Mutating a minibinder against hemerythrin

The starting design is a 68-residue minibinder that lays two helices across a largely helical face of hemerythrin from Insolitispirillum peregrinum.

Target: MPIEWRDKLSVGEPTIDADHKMLIKMINDFEAQANIDFTRQLLSDTLKSLLEYGKAHFAREEMLQVRMGYLYHDSHRQEHRRLIRDIEAFARTYMTDASLELTPAVKMHILHFLRDWLINHIIDQDLKMKPFVMRQR

Starting binder: QSLTRAEFIAQLRETIADMEAYIAWLRARINGDDGDDFDDDDIAAAEDLLRILPVILRNFRRRLRALQ

This is the structural model for those sequences.
Amino acid sequence: MPIEWRDKLSVGEPTIDADHKMLIKMINDFEAQANIDFTRQLLSDTLKSLLEYGKAHFAREEMLQVRMGYLYHDSHRQEHRRLIRDIEAFARTYMTDASLELTPAVKMHILHFLRDWLINHIIDQDLKMKPFVMRQR
Amino acid sequence: QSLTRAEFIAQLRETIADMEAYIAWLRARINGDDGDDFDDDDIAAAEDLLRILPVILRNFRRRLRALQ
Repeated sequence: MPIEWRDKLSVGEPTIDADHKMLIKMINDFEAQANIDFTRQLLSDTLKSLLEYGKAHFAREEMLQVRMGYLYHDSHRQEHRRLIRDIEAFARTYMTDASLELTPAVKMHILHFLRDWLINHIIDQDLKMKPFVMRQR
Repeated sequence: QSLTRAEFIAQLRETIADMEAYIAWLRARINGDDGDDFDDDDIAAAEDLLRILPVILRNFRRRLRALQ
């Protein structure tokens, strides 16, 4: 099932919201393409793109948090480091083992991981920024 | 619900268009078209995105060509 953007996911900062929308689109496009043709190239391209974009996105969030004096900056940054480690370890599993078969079960496992990686982070961590973002307006 | 091939092509085109618009918006902001509301940190963040997004866009364009 594709991830649907809802206004309740907004943290109230346009650049961060645009990043979240783009990350959602990247995961949804992976799902749709994998349902047609699930290949190692598709997986590699998706994981590399999500890793690179995710790093840049987390850096922007951390910079914003410093500027606004966000109370939970240190713990949020530690969650960003954990998320980067998680996706890096996930990528190593599937990109370094050529013998690993890309079955439908593997596809569903990857989709579950990617949805949790992004949506749980937004809900559990990023939405806490919203009151602090609103104060600066 | 699985997308049809035509629906997936439409979805890819929308993602590509959104990414192209985002790239254009970032370039316009770095160039100071509007009296430059971006500070130095905003410019650095935009430059990072402009390094990354064209690579991702190329991957999506390749996927679209393969389906057409």

The binder's first helix runs past the target's Met22, Lys25, Asp29 and Ile36. Its second sets nonpolar side chains against the target's Met26 and Tyr53, flanked by salt bridges to the target's Arg67 and Asp45. All structures and binding changes described here come from calculation, not experiment. Each trial mutates the working design, the best so far, and is compared with it.

The first trial combines I56A and R62E. The binder's Ile56 rests against the target's Met26, Ser49 and Tyr53, and its Arg62 forms a salt bridge with the target's Asp45. The variant is predicted to bind more weakly and is set aside. It has no reliable modelled pose. Lost nonpolar bulk or repulsion between glutamate and aspartate could each be responsible.

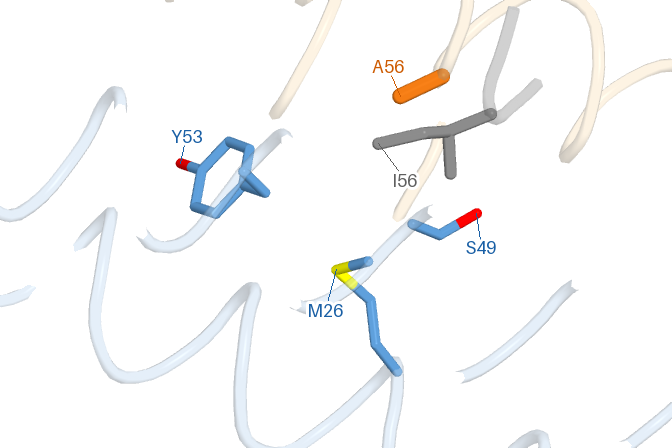
I56A beside the target's Met26, Ser49 and Tyr53, with the old side chain gray, the new one orange and target residues blue. Throughout, dashed lines are the polar contacts of just the one model drawn; only those that persist from model to model count as bonds in the text.

Trial 2 makes Y22K and F60Y. The binder's Tyr22 hydrogen-bonds to the target's Asp19, while its Phe60 lies against the target's Met26 and Asp29. The calculation favors the pair, which enters the working design. Lys22 finds no consistent partner, but Tyr60 hydrogen-bonds to Asp29, and the binder's Thr15 shifts from Asp29 to the target's Lys25. A hydroxyl plausibly suits the neighboring carboxylate, though the two mutations share the credit.

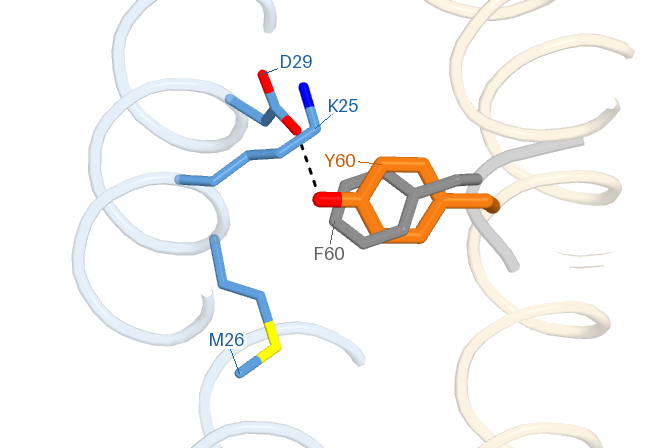
F60Y with the target's Lys25, Met26 and Asp29.

Next come I52V and Y60F, at binder residues that touch the target's Tyr53 and Asp29, respectively. This variant scores far below the working design. Val52 meets the target's Glu52 instead, and Phe60 regains Met26 but cannot hydrogen-bond to Asp29. The result is consistent with a useful hydroxyl at position 60, although shortening residue 52 may also cost packing.

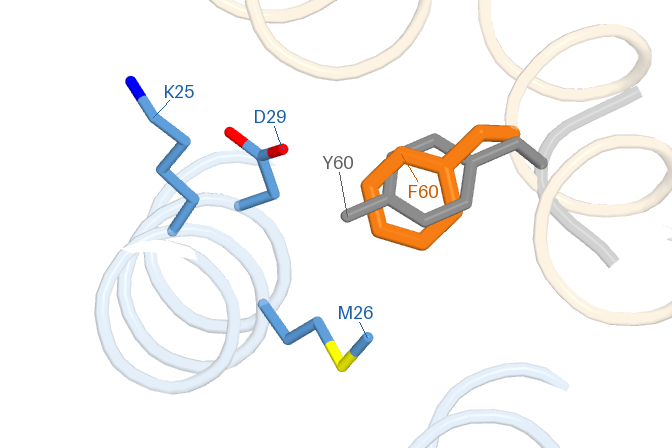
Y60F near the target's Lys25, Met26 and Asp29.

In trial 4, A45D replaces a binder alanine that has no lasting contact with the target. Predicted binding is essentially unchanged, and the alanine stays. The aspartate reaches the target's Arg60 without forming a salt bridge, while the binder's Leu49 loses touch with the target's Tyr53. Nearby opposite charges need not bring a net gain.

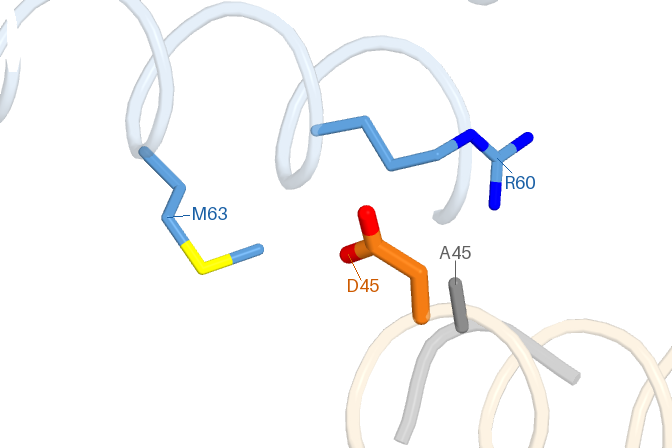
A45D alongside the target's Arg60 and Met63.

Trial 5 tests I56L, where the binder's isoleucine contacts the target's Met26, Ser49 and Tyr53. The variant scores about level with the working design and is not adopted. Leucine keeps only the Met26 contact, which suggests that a nonpolar side chain of this size can serve without matching isoleucine's shape.

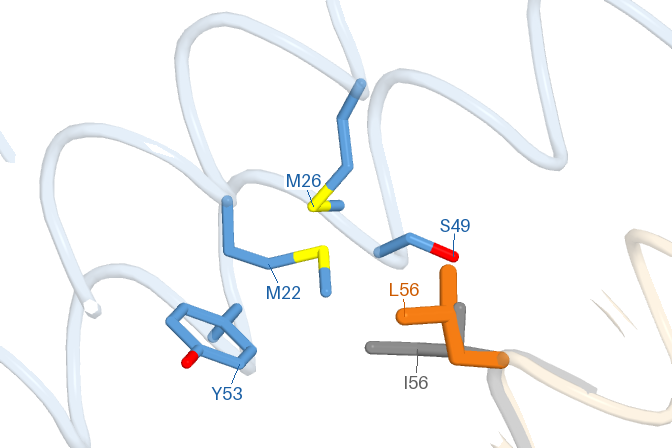
I56L among the target's Met22, Met26, Ser49 and Tyr53.

Trial 6 changes the same isoleucine with I56N and adds R62Y, replacing a binder arginine that touches the target's Gln41 and pairs with its Asp45. The calculation strongly disfavors the combination, and no dependable pose emerges. Asparagine would bring a polar amide into a largely nonpolar patch, and tyrosine cannot form the salt bridge; either may do harm.

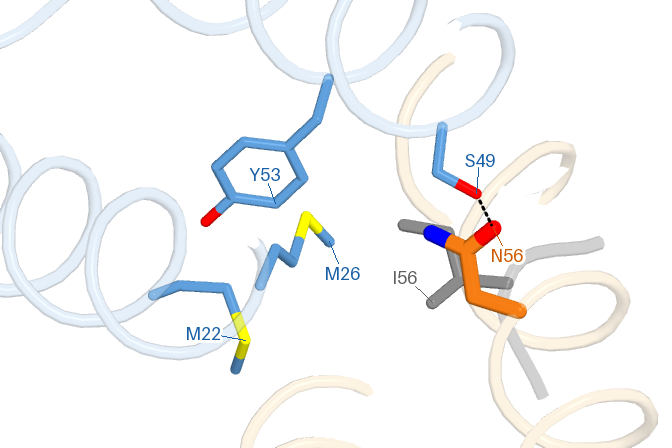
I56N with the target's Met22, Met26, Ser49 and Tyr53.

L49A and L67M follow. The binder's Leu49 leans on the target's Tyr53, and its Leu67 on the target's Gln33 and Ile36. Together the mutations leave predicted binding about the same, and neither is kept. Ala49 merely grazes the target's Arg60, while Met67 retains Ile36. The lost contacts may be minor, or offset as the binder's Asp18 regains a salt bridge with the target's Lys25.

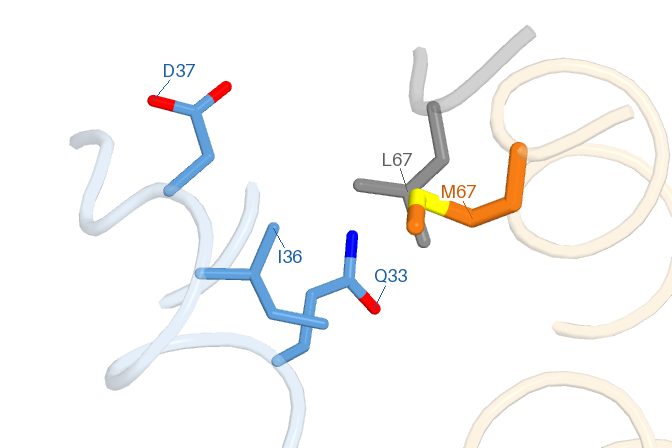
L67M next to the target's Gln33, Ile36 and Asp37.

Trial 8 introduces F8Q. The binder's Phe8 covers the target's Asp29, Ala32, Gln33 and Ile36. The mutation is predicted to boost binding greatly and joins the working design. Glutamine still touches Ile36 and hydrogen-bonds to the backbone of Ala32. Along the same helix, the binder's Gln11 gains a hydrogen bond to the backbone of the target's Asn28, and its Glu14 a salt bridge with the target's Lys25. This partly polar site may reward a side chain that can both pack and donate a hydrogen bond.

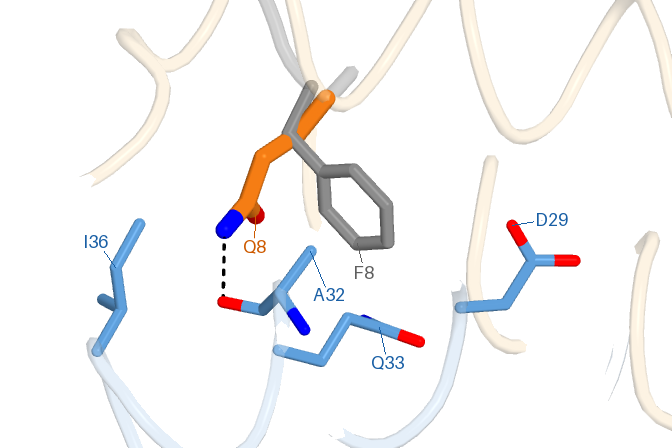
F8Q beside the target's Asp29, Ala32, Gln33 and Ile36.

Trial 9 pairs K22R with I56T. The binder's Lys22 now forms a salt bridge with the target's Asp19, close to the like-charged target Arg60, and its Ile56 still meets the target's Met26, Ser49 and Tyr53. The variant is predicted to bind much more weakly. Arg22 keeps both charge interactions and hydrogen-bonds to Tyr53, while Thr56 hydrogen-bonds to Ser49 but leaves Met26 and Tyr53. The new bonds may not repay the lost nonpolar contact, though arginine could contribute to the decline.

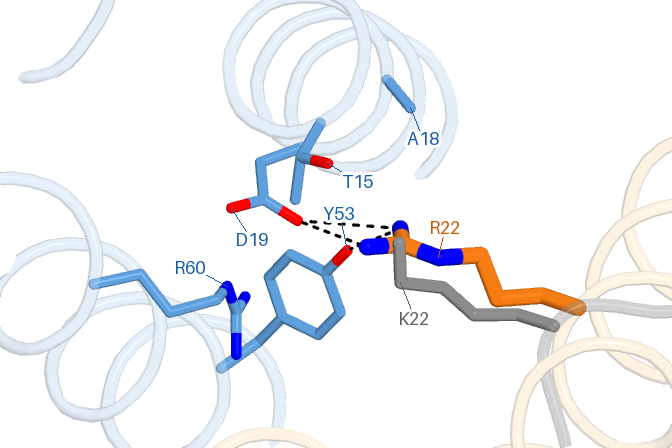
K22R with the target's Thr15, Ala18, Asp19, Tyr53 and Arg60.

In trial 10, M19V alters the binder methionine that lies against the target's Met22. It scores below the working design. Valine still touches Met22, so the contacts alone do not explain the loss. A short, β-branched residue may fill the space less well, and it is generally less suited to a helix.

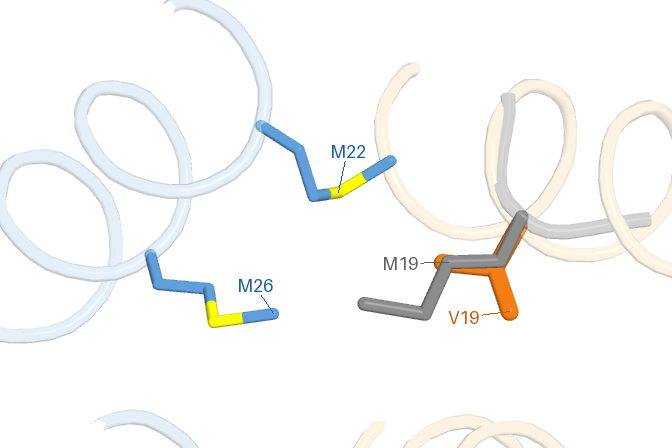
M19V near the target's Met22 and Met26.

Trial 11 makes I52A, where the binder's isoleucine now rests on the target's Glu52. This is predicted to diminish binding, so Ile52 remains. Alanine touches the same glutamate but presumably buries less surface, a reading that also fits the earlier variant with valine here.

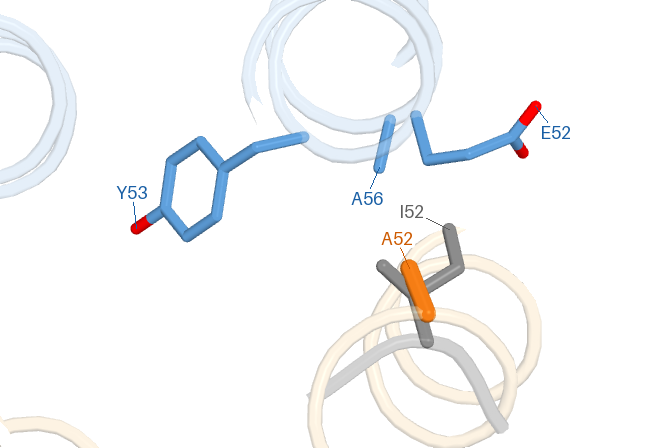
I52A with the target's Glu52, Tyr53 and Ala56.

D48E, in trial 12, lengthens a binder aspartate that only brushes the target's Ala56. The calculation shows no real preference, and the working design stands. Glutamate makes the same faint contact, as might be expected at the rim of an interface.

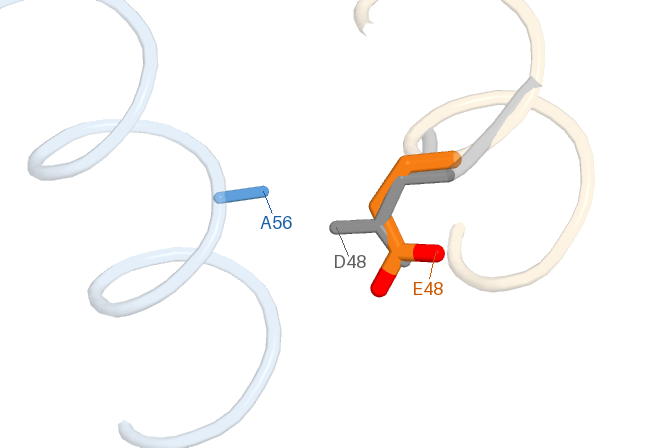
D48E beside the target's Ala56.

Trial 13 combines L3Y and D18Y. The binder's Leu3, in a loop, skims the target's Ala32 and Ile36, while its Asp18 forms a salt bridge with the target's Lys25. The pair is disfavored by the calculation. Tyr3 settles against Ala32, and Tyr18 contacts the target's Met22 and Lys25 and hydrogen-bonds to the backbone of its Ala18. These gains may be outweighed by losing the salt bridge and, farther away, contacts with the target's Leu42 and Asp45.

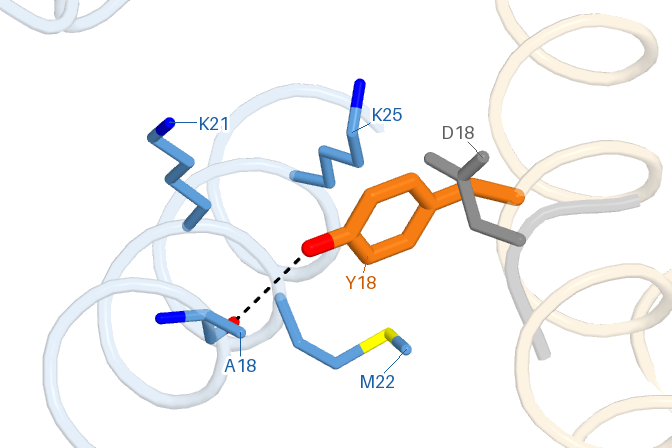
D18Y among the target's Ala18, Lys21, Met22 and Lys25.

D42I and L49V make up trial 14. The binder's Asp42 pairs with the target's Arg67, and its Leu49 touches the target's Tyr53 and Ala56. The variant scores far below the working design, and the model cannot place it with confidence. Isoleucine removes a charge partner for Arg67, and both new residues are β-branched, which might strain the helix.

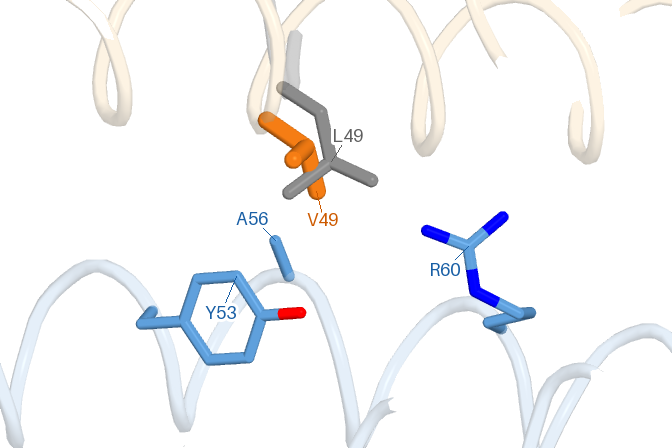
L49V with the target's Tyr53, Ala56 and Arg60.

Trial 15 repeats L49V at that leucine, now with D18E at the binder aspartate paired with the target's Lys25. Binding is predicted to be weaker. Glu18 preserves the salt bridge, whereas Val49 loses the target's Tyr53 and scarcely reaches its Ala56 and Arg60. Valine is the likelier cause, though it is not tested alone. Since a variant with alanine here was tolerated, branching may matter more than size.

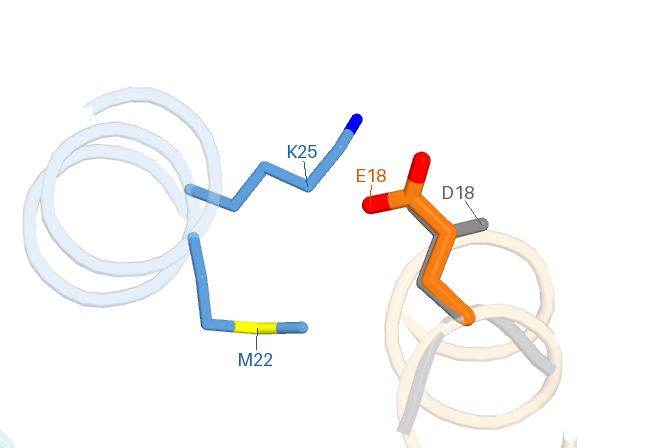
D18E next to the target's Met22 and Lys25.

In trial 16, L49W puts a large ring in place of the binder leucine that meets the target's Tyr53 and Ala56. Predicted binding hardly moves, and leucine is retained. Tryptophan keeps those contacts and extends to the target's Asp19 and His57. There appears to be room here, but little reward for filling it.

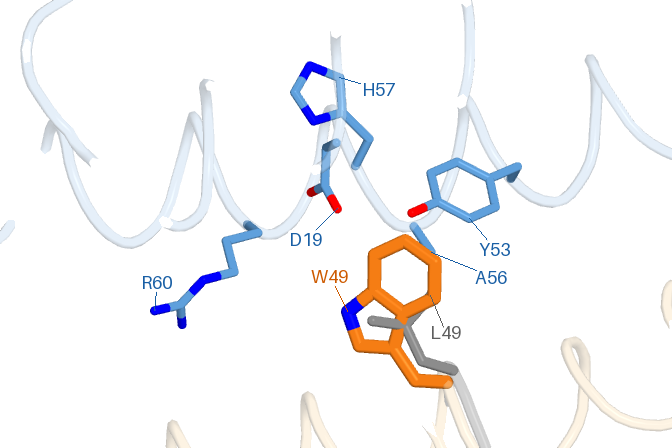
L49W with the target's Asp19, Tyr53, Ala56, His57 and Arg60.

Trial 17 makes Q8D and T15Q. The binder's Gln8 touches the target's Ile36 and hydrogen-bonds to its Ala32 backbone, while the binder's Thr15 hydrogen-bonds to the target's Asp29. The pair is predicted to diminish binding sharply, and its pose is uncertain. Aspartate cannot donate glutamine's hydrogen bond and would bring negative charge near Asp29, but the longer residue at position 15 could also fit poorly.

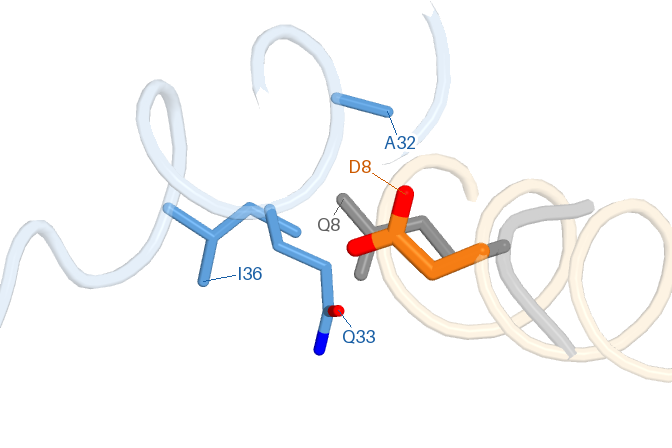
Q8D, with the variant laid onto the earlier design's pose, beside the target's Ala32, Gln33 and Ile36.

Trial 18 combines Q8W and A45D. The binder's Gln8 again starts against the target's Ala32 and Ile36, and its Ala45 lightly touches the target's Arg60. The variant is predicted to bind more tightly and becomes the working design. Trp8 spans the target's Asp29, Ala32, Gln33 and Ile36 and hydrogen-bonds to Gln33. The binder's Asp45 rests against Arg60, and its Asp41 recovers a salt bridge with the target's Arg67. Tryptophan, combining phenylalanine's breadth with a hydrogen-bond donor, probably contributes most, since A45D alone was neutral in an earlier design.

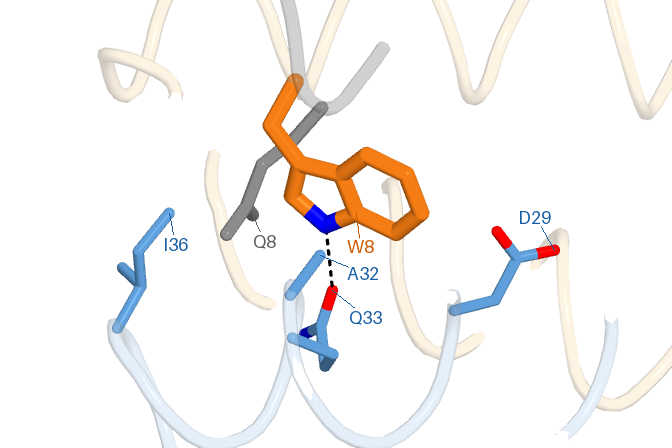
Q8W with the target's Asp29, Ala32, Gln33 and Ile36.

This is the best design overall. It differs from the start by F8W, Y22K, A45D and F60Y, scores far above it, and has a confidently predicted interface.

Final binder: QSLTRAEWIAQLRETIADMEAKIAWLRARINGDDGDDFDDDDIADAEDLLRILPVILRNYRRRLRALQ

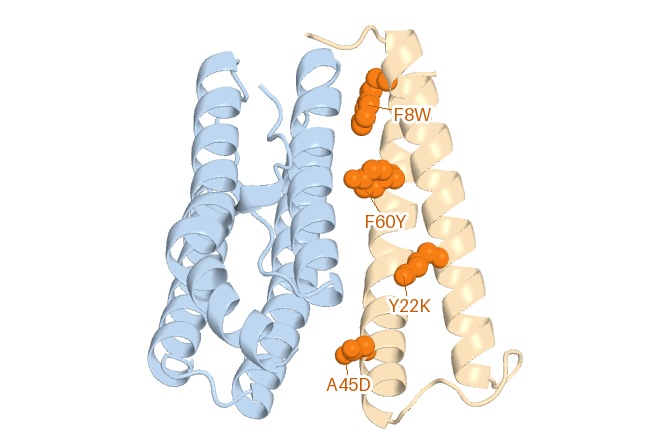
The whole final complex, with the target pale blue, the binder pale orange and side chains that differ from the start as orange spheres.

Against this target, the predictions favor an uncharged side chain at binder position 8 that both packs and donates a hydrogen bond, such as glutamine or tryptophan, beside the target's Ala32, Gln33 and Ile36. They favor sizeable nonpolar residues in the middle of the interface: methionine at binder position 19, isoleucine at 52, and isoleucine or leucine at 56, facing the target's Met22, Met26 and Tyr53. Paired mutations also point to tyrosine at binder position 60 for the target's Asp29, arginine at 62 for its Asp45, and acidic residues at 41 and 42 near its Arg67.

Binder positions 45, 48 and 49 appear more forgiving. The predictions argue against shortening residues 19 and 52 and, less certainly because these mutations came in pairs, against small or polar residues at 56, valine at 49, aspartate at 8, and giving up salt bridges to the target's Lys25, Asp45 or Arg67.